Target, an archaeal IrrE N-terminal-like domain-containing protein (possibly a single domain of it): MTISEIKKGVKRTLLAGTIAYSTLFATDILSNYALEEIKSQRELEEIVHEEATTLGMDPEIIKCELLNELAGESIYGGDLKNQYIYIGGLLANRKIVRHELYHIYDKHCDHDTKTKAELNYWFIEEPKAIIYSLTGLKL

Starting design, an 81-residue minibinder: MRRRRLFIRYIQDDDGTYTLRVRDEDGKERYYHAKSLDDLARQIDDDDDDPELNEILPVLVKTFAKRGLKDVDFPLGIDYF

Computed backbone of the complex, before any changes:
């Protein structure tokens, strides 16, 4: 096996990885248009309770709000005793709830510098949350 | 899709005033203090530094107040879909 053959193999692997990465994010965005919209605070509370239970989180410490004043924004955060999930009213769906809950579950509320936070977001936190939201798989 | 990161401190003081401190992902800090939520929201709207946050922050503090929270001090992620 030559150095040229090794270089070709690396390039093909990087291309395949880029395609898989891009496909994952595109699937996540497009799937929002096929999912049933959450239409009320009561419905959101039911879904958060179910999904938190599935993750093994205590549903009683999770505070959620359907914020019709917001569009496509979702907010997650909290501490050990209080956790918050606020869902904007545009295309609110169960997948988005799973996504935000996974950020809390896997402790993606970090305090790192901007550069480390961006790399961690794009290559670790967001891919994990997307995969969980679509498949239920915990990586 | 993208994410914003905030460290937020929201306080409803014993004298009925409101304080909001926000540090964004660039380390830039914003500080507001007002006697009412409406005045707090107006101070936020008058700050033309970050239009995206100006839309979100008033909704957040009104939600905190609606739920009876008096001291919120933790990091937040904002996901844009």
């Amino acid at each position: 096996m030559t150095i040229s053959e090794i270089k070709k193999g690396v390039k093909r692997t990087l291309l395949a990885g880029t395609i898989a990465y891009s496909t994952l994010f595109a699937t996540d965005i497009l799937s929002n248009y096929a999912l049933e919209e959450i239409k009320s605070q009561r419905e959101l509370e039911e879904i958060v309770h179910e999904e938190a239970t599935t993750l093994g989180m205590d549903p009683e410490i999770i505070k959620c709000e359907l914020l019709n004043e917001l569009a496509g924004e979702s907010i997650y955060g909290g501490d050990l005793k209080n956790q918050y999930i606020y869902i904007g009213g545009l295309l609110a769906n169960r997948k988005i709830v799973r996504h935000e809950l996974y950020h809390i579950y896997d402790k993606h509320c970090d305090h790192d510098t901007k550069t480390k936070a961006e790399l961690n977001y794009w290559f670790i936190e967001e891919p994990k949350a997307i995969i969980y939201s679509l498949t239920g798989l915990k990586l | 899709m993208r994410r914003r990161r905030l460290f937020i401190r929201y306080i409803q003081d014993d004298d009925g005033t409101y304080t909001l401190r926000v540090r964004d992902e660039d380390g830039k800090e914003r500080y507001y203090h007002a006697k009412s939520l409406d005045d707090l929201a107006r101070q936020i709207d008058d700050d033309d530094d970050d239009p995206e946050l100006n839309e979100i922050l008033p909704v957040l503090v009104k939600t905190f107040a609606k739920r009876g929270l008096k001291d919120v001090d933790f990091p937040l992620g904002i996901d844009y879909f």

The site centres on a target strand containing Ser74, Ile75 and Tyr76, which pairs with the binder's strand 4 through backbone hydrogen bonds. Binder helix 2 covers the adjoining sheet at target Glu65, Leu67 and Tyr86. The binder's C-terminus reaches a polar cluster of target His99, Glu100, His103 and Glu126, while its strand 1 lies beside target Ala117 and Tyr121.

All structures and binding changes here are computed predictions, not measurements. Each design mutates the reference, the best binder so far, and is compared with it.

## Design 1: a loop and helix 2

Glu25→Leu + Lys66→Asn replaces a loop residue resting on target Lys114 and a helix 2 residue salt-bridged to target Glu65. This design is expected to be a weaker binder.

Binder Leu25 still meets target Lys114, but Asn66 has no lasting partner, and helix 2 loses some packing. Removing charges that complement the target probably hurts.

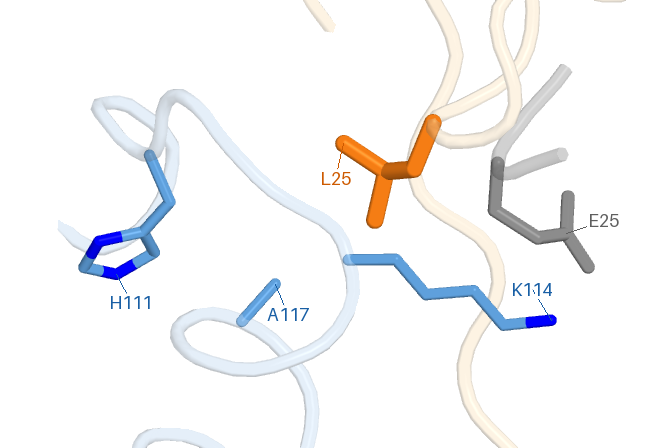
Glu25→Leu, with the old side chain gray, the new one orange, and target His111, Lys114 and Ala117 blue. Only one of the repeated predictions is pictured each time, with dashes for its possible hydrogen bonds; the discussion ignores those that don't recur across predictions.

## Design 2: strand 1 and two basic residues

In Phe7→Gln + Lys66→Ala + Arg67→Trp, the strand 1 phenylalanine grazes target His111, and both helix 2 residues form salt bridges with target Glu65. Weaker binding is predicted.

The tryptophan lies against target Lys63, Tyr84 and Tyr86, while the other new residues make no steady contact. The aromatic packing apparently does not repay the loss of both salt bridges.

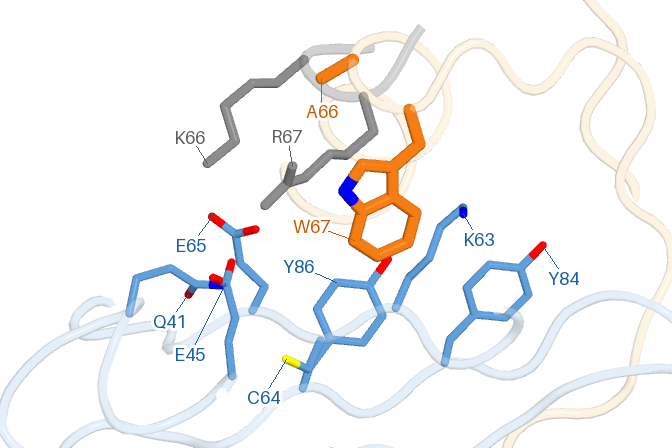
Arg67→Trp + Lys66→Ala near target Lys63, Glu65, Tyr84 and Tyr86.

## Design 3: over the target's sheet

Leu60→Val + Thr63→Gly + Tyr80→Arg alters two helix 2 residues covering target Ile75, Glu65 and Tyr86, and a strand 4 tyrosine on target Glu73. The expected result is a weaker binder.

All three replacements only brush the target. Valine and glycine probably leave space unfilled, and glycine also tends to destabilize helices.

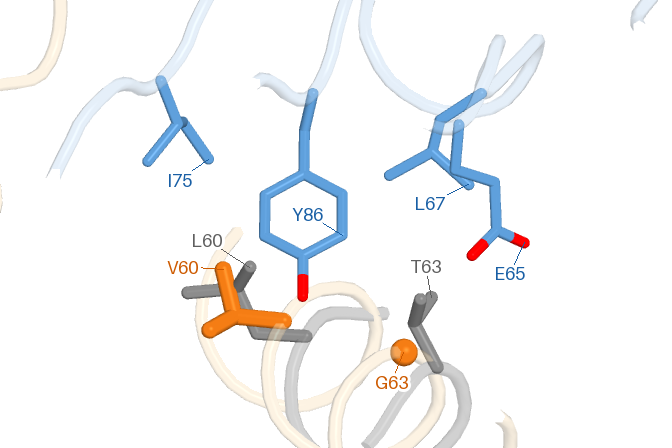
Thr63→Gly + Leu60→Val opposite target Glu65, Leu67, Ile75 and Tyr86.

## Design 4: three parts of the interface

Next comes Arg3→Val + Thr63→Trp + Ile78→Gln. The strand 1 arginine contacts target Tyr76, Tyr121 and Glu125, the threonine meets target Glu65 and Tyr86, and the strand 4 isoleucine rests on target Ile75. Binding is expected to be much weaker.

Valine keeps only target Tyr121, tryptophan trades target Tyr86 for Leu67, and glutamine merely skims the target strand. Breaking the hydrophobic pairing of isoleucines is one plausible cause.

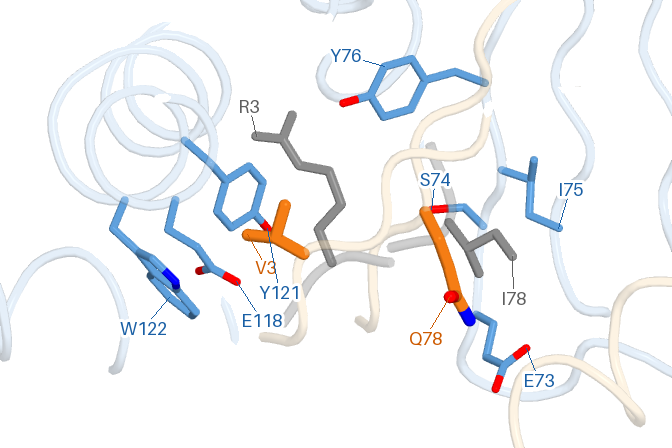
Arg3→Val + Ile78→Gln with target Ile75, Tyr76 and Tyr121.

## Design 5: a loop and strand 4

Glu25→Val + Ile78→Leu + Asp79→Glu changes the contacts with target Lys114 and Ile75, plus a strand 4 aspartate that hydrogen-bonds to target His103 beside Glu100 and Glu126. The prediction is a much weaker binder.

Most local contacts survive, and the glutamate adds a bond to target His99, but the binder's N-terminal region loses packing. A longer acid may sit poorly among acids, though the contacts do not explain so large a drop.

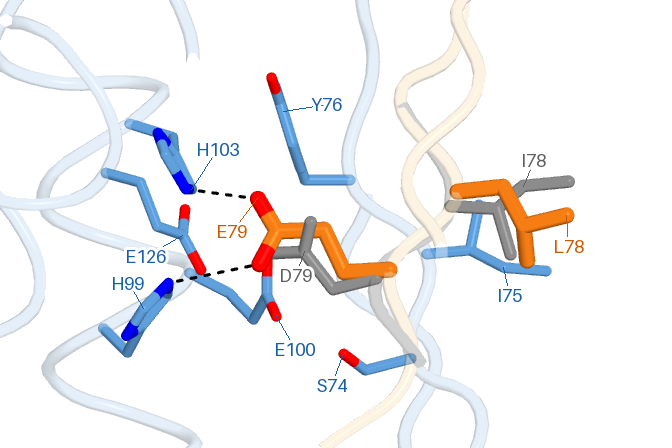
Asp79→Glu + Ile78→Leu beside target Ile75, His99, Glu100 and His103.

## Design 6: three consecutive residues

Gly77→Ile + Ile78→Asp + Asp79→Lys rewrites the stretch of strand 4 that bonds to the backbone of target Tyr76 and Ser74 and covers Ile75. This variant is expected to bind more weakly.

The strand seems to slip by one residue. Binder Ile77 now covers target Ile75, binder Asp78 takes over the bond to target Ser74, and the lysine meets target Glu73. Losing the backbone bond to target Tyr76 is a likely cost.

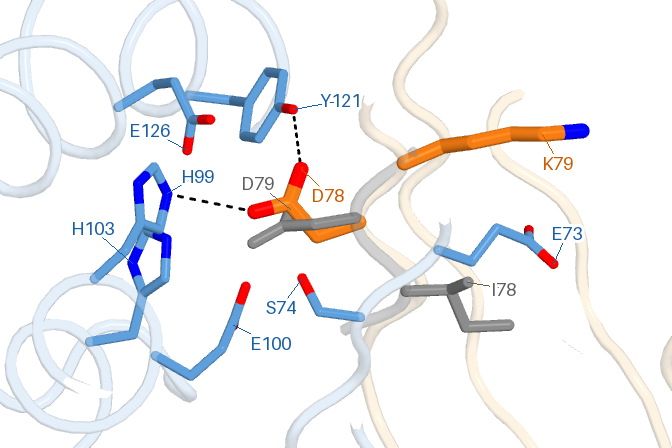
Asp79→Lys + Ile78→Asp with target Glu73, Ser74, His99 and Glu100.

## Design 7: two phenylalanines

Phe7→Tyr + Phe64→Ile changes one ring that grazes target His111 and another, on helix 2, that leans on target Tyr86. Predicted binding weakens.

The tyrosine remains peripheral, whereas the isoleucine makes no steady contact and binder Leu60 leaves target Ile75. The ring at position 64 may help seat the helix.

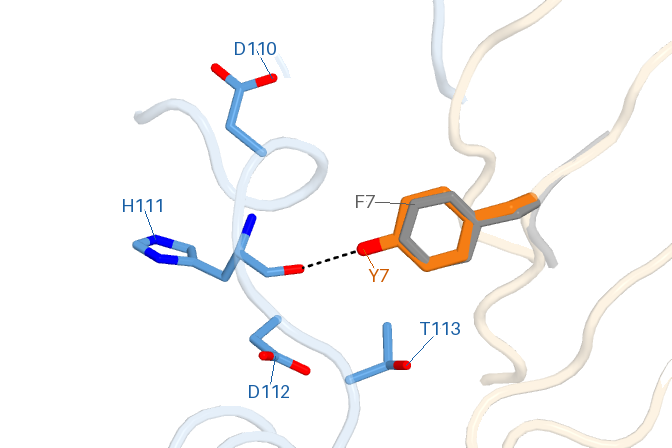
Phe7→Tyr near target Asp110, His111, Asp112 and Thr113.

## Design 8: around target Ile75

Both residues replaced in Leu60→Met + Ile78→Lys touch target Ile75, and the leucine also reaches target Tyr86. A much weaker binder is expected.

Methionine retains only target Tyr86. Lysine still lies along target Ile75 and gains a salt bridge to target Glu73. Even so, two flexible chains probably cover this hydrophobic patch less well than the branched originals.

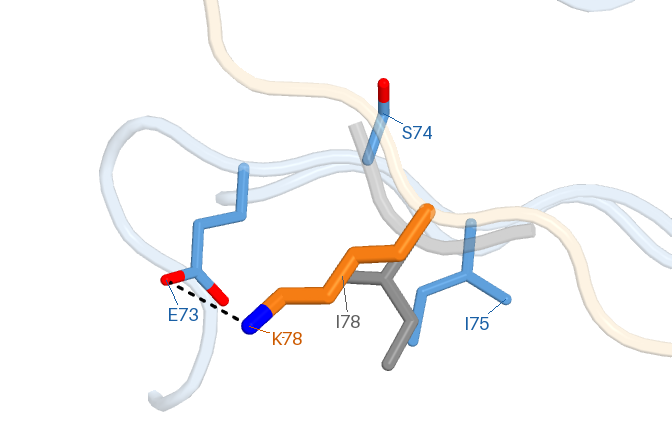
Ile78→Lys against target Glu73, Ser74 and Ile75.

## Design 9: two strands and a loop

In Arg5→Tyr + Glu25→Asp + Ile78→Leu, the strand 1 arginine touches target Ala117 and pairs with target Glu125, while the others contact target Lys114 and Ile75. The design is expected to be a weaker binder.

The tyrosine hydrogen-bonds to target His108, His111 and Glu125, the aspartate hardly reaches target Lys114, and the leucine keeps target Ile75. The lost salt bridge or the altered branching at position 78 may outweigh the new bonds.

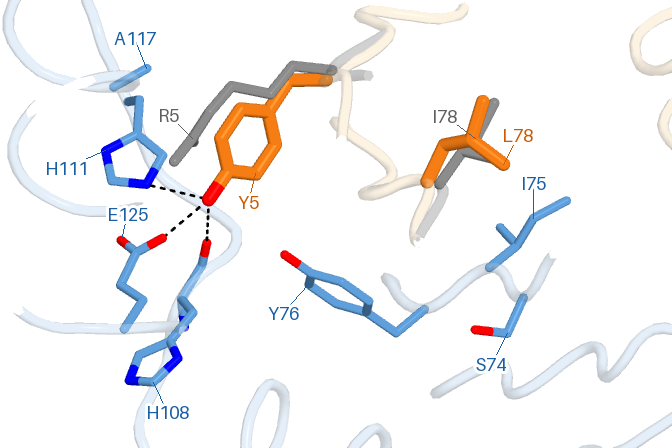
Arg5→Tyr + Ile78→Leu with target Ile75, His108, His111 and Glu125.

## Design 10: the rim

Phe7→Leu + Asp26→Ser replaces the ring near target His111 and a loop aspartate salt-bridged to target Lys114. Predicted binding is essentially unchanged, and the reference stays.

Neither new residue holds a contact, although binder Arg2 now meets target Trp122. This salt bridge appears dispensable, perhaps because water competes well for charges at an interface's edge.

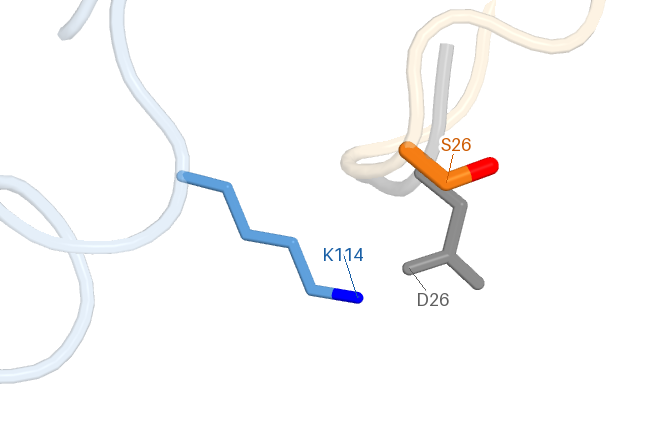
Asp26→Ser beside target Lys114.

## Design 11: two charged residues

Arg5→Tyr + Asp79→Asn changes a partner of target Glu125 and the acid beside target Glu100 and His103. The pair is expected to give a weaker binder.

Asparagine keeps the backbone pairing and hydrogen-bonds to target Glu100 instead of His103, which should ease repulsion. The tyrosine again replaces a salt bridge with hydrogen bonds. It may be the liability, as in design 9, but is not tested alone.

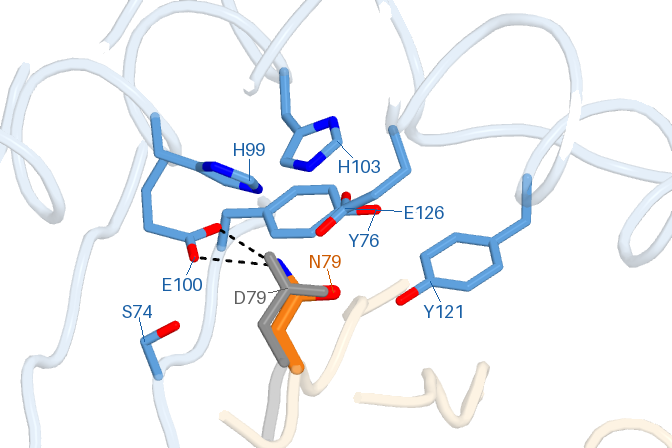
Asp79→Asn among target Ser74, Tyr76, Glu100 and His103.

## Design 12: along strand 4

Leu76→Pro + Asp79→Asn combines the same change beside target Glu100 with replacement of a leucine on target Ile75. Expected binding is far weaker.

The complex cannot be modelled reliably, so there are no new contacts to read. Proline is the likelier cause, since it lacks an amide hydrogen and distorts strands, while the asparagine allows pairing in design 11.

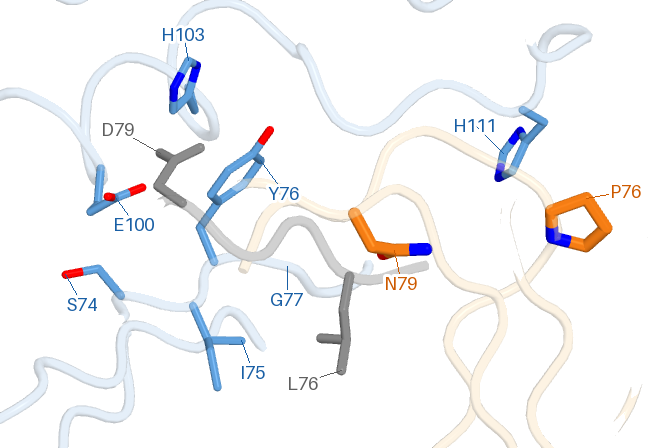
Asp79→Asn + Leu76→Pro, overlaid on the reference pose, with target Ser74, Ile75, Tyr76 and Glu100.

## Design 13: strand 1 and the loop after helix 2

Phe7→Ser + Leu69→Phe alters the light contact with target His111 and a loop contact with target Tyr84. A weaker binder is predicted.

The new ring still meets target Tyr84, serine has no steady partner, and binder Met1 and Asp26 lose some packing. These small shifts offer no clear explanation.

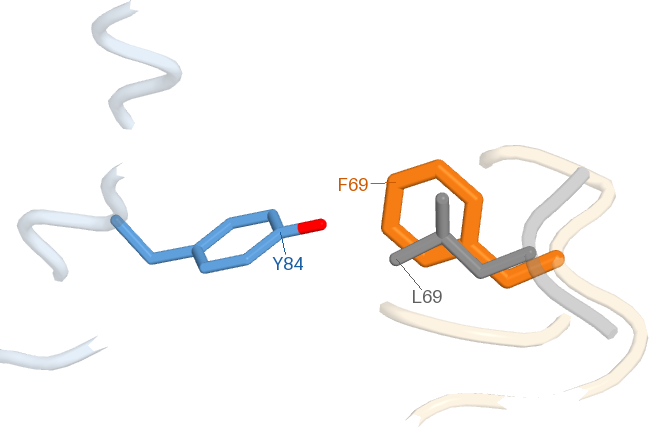
Leu69→Phe next to target Tyr84.

## Design 14: the N-terminus

In Arg2→Val + Arg3→Tyr, the first arginine grazes target Tyr121, and the second engages target Tyr76, Tyr121 and Glu125. This design is expected to bind about as well as the reference, which is retained.

Valine brushes target Trp122, and tyrosine rests on target Glu118 and Tyr121. Ring packing may compensate for the lost polar bonds.

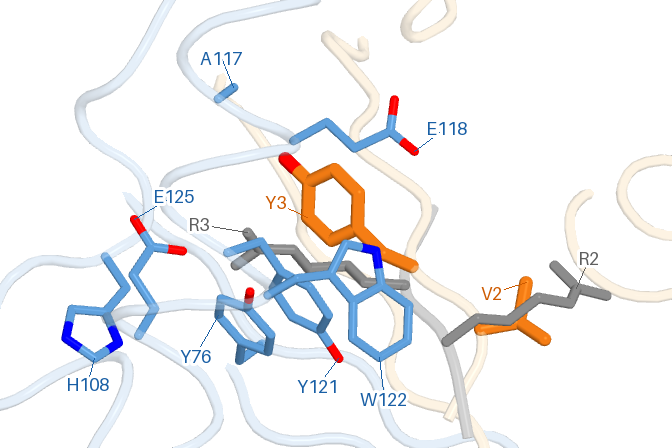
Arg3→Tyr + Arg2→Val with target Tyr76, Glu118, Tyr121 and Trp122.

## Design 15: near target His111 and Glu73

Phe7→Met + Ile56→Ala + Tyr80→His changes the ring near target His111, a helix 2 residue skimming target Leu70, Glu73 and Ile75, and the tyrosine on target Glu73. Binding is predicted to weaken.

Histidine adds a hydrogen bond to target Glu73, and the other two remain marginal. Binder Met1, Arg5 and Thr63 each lose packing, so the cost may be indirect.

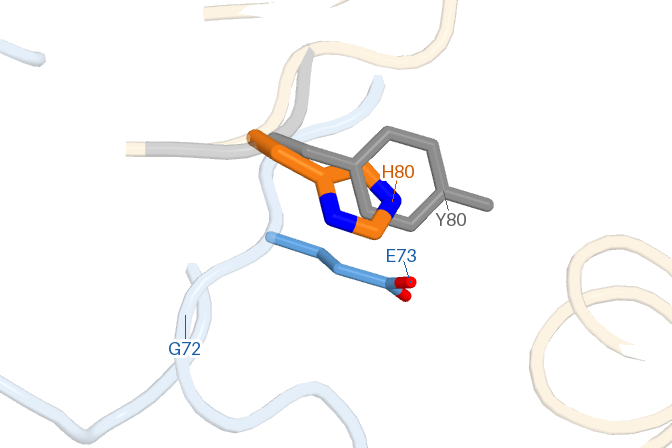
Tyr80→His beside target Gly72 and Glu73.

## Design 16: strands 1 and 4

Arg3→His + Leu76→Phe replaces the arginine on target Tyr76, Tyr121 and Glu125 and the leucine on target Ile75. The result is expected to be a stronger binder, and both mutations enter the reference.

Histidine gives up the salt bridge but keeps the hydrogen bond to target Tyr76 and the contact with Tyr121. Phenylalanine spans target Ile75, Gly77 and Tyr84, and binder Phe74 shifts toward target Asp79 and Asn82. Broader coverage of the sheet plausibly helps, though either mutation could contribute.

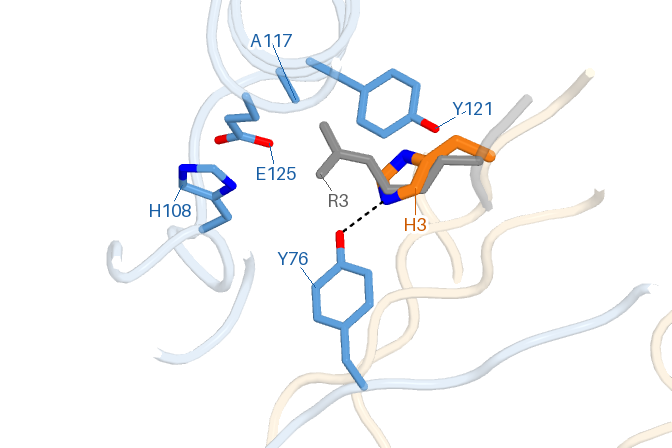
Arg3→His with target Tyr76, Tyr121 and Glu125.

## Design 17: a loop acid and a strand tyrosine

Asp26→Glu + Tyr80→Asn changes the partners of target Lys114 and Glu73. No appreciable change in binding is expected, and neither mutation is kept.

Glutamate preserves the salt bridge, while asparagine only grazes the target. Binder Ile78 picks up contact with target Glu73, possibly making up for the missing ring.

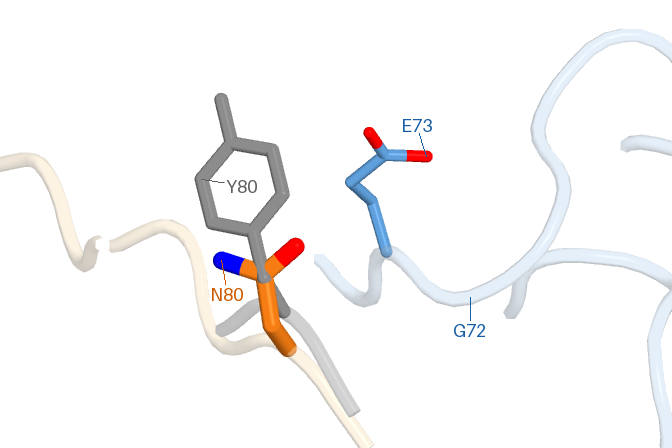
Tyr80→Asn near target Gly72 and Glu73.

## Design 18: helix 2 and the C-terminus

In Ile56→Val + Asp79→His + Phe81→Gln, the isoleucine skims the target's sheet, and the aspartate bonds to target His103 and Tyr121 close to Glu100 and Glu126. The terminal phenylalanine lies on target Ser74, Ile96, His99 and Glu100. A stronger binder is expected, and this design becomes the reference.

Histidine and glutamine both hydrogen-bond to target Glu100 and keep their backbone bonds, while valine stays marginal. Offering donors to an acid that previously faced a like charge and a nonpolar ring is the likely benefit, although no single mutation is isolated.

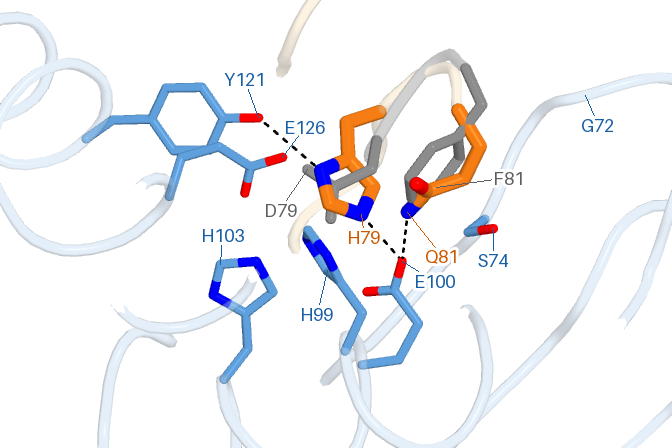
Asp79→His + Phe81→Gln among target Ser74, His99, Glu100 and Tyr121.

## Design 19: along helix 2

Val56→Ser + Thr63→Ile + Arg67→His changes a light contact near target Glu73, packing against target Glu65, Leu67 and Tyr86, and a salt bridge to target Glu65. This variant is expected to be a much weaker binder and is not kept.

Serine hydrogen-bonds to target Glu73, isoleucine retains the threonine's partners, and histidine touches target Lys63 and hydrogen-bonds to Glu65. The lost salt bridge and reduced strand 4 packing may contribute, but hardly explain the size of the drop.

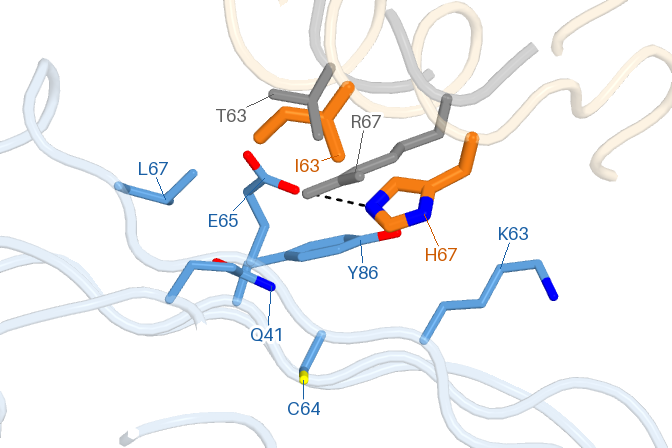
Thr63→Ile + Arg67→His facing target Lys63, Glu65, Leu67 and Tyr86.

## What the target wants

The best design overall is design 18, carrying Arg3→His + Ile56→Val + Leu76→Phe + Asp79→His + Phe81→Gln. Its interface is confidently modelled, and it is expected to be a much stronger binder than the start.

Final sequence: MRHRRLFIRYIQDDDGTYTLRVRDEDGKERYYHAKSLDDLARQIDDDDDDPELNEVLPVLVKTFAKRGLKDVDFPFGIHYQ

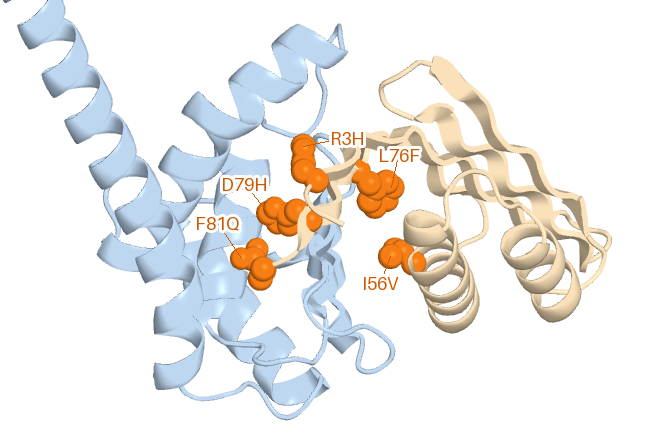
The final complex, with the target pale blue, the binder pale orange, and side chains that differ from the start as orange spheres.

Because the mutations come in groups, preferences at single positions are inferences. Above all, the predictions favor a binder strand paired in register with target Gly72, Ser74 and Tyr76. Binder Gly77 supplies one of those backbone links, while Phe76 and Ile78 give hydrophobic cover to target Ile75. Every design that replaces Ile78, even with leucine, is predicted to bind more weakly. On the strand's other face, target Glu100 appears to prefer hydrogen-bond donors, here binder His79 and Gln81 together.

On helix 2, the predictions favor keeping binder Leu60, Thr63 and Phe64 against target Tyr86, with positive Lys66 and Arg67 beside target Glu65. On strand 1, histidine suits position 3, and arginine is the safer choice at position 5. Binder positions 2, 26 and 80 appear more tolerant.

The predictions argue against proline in the pairing strand, polar residues at binder position 78, a longer acid at position 79, and shrinking the helix's contact face or removing its positive charges. An extra hydrogen bond or salt bridge is not enough to raise predicted affinity when these features are lost.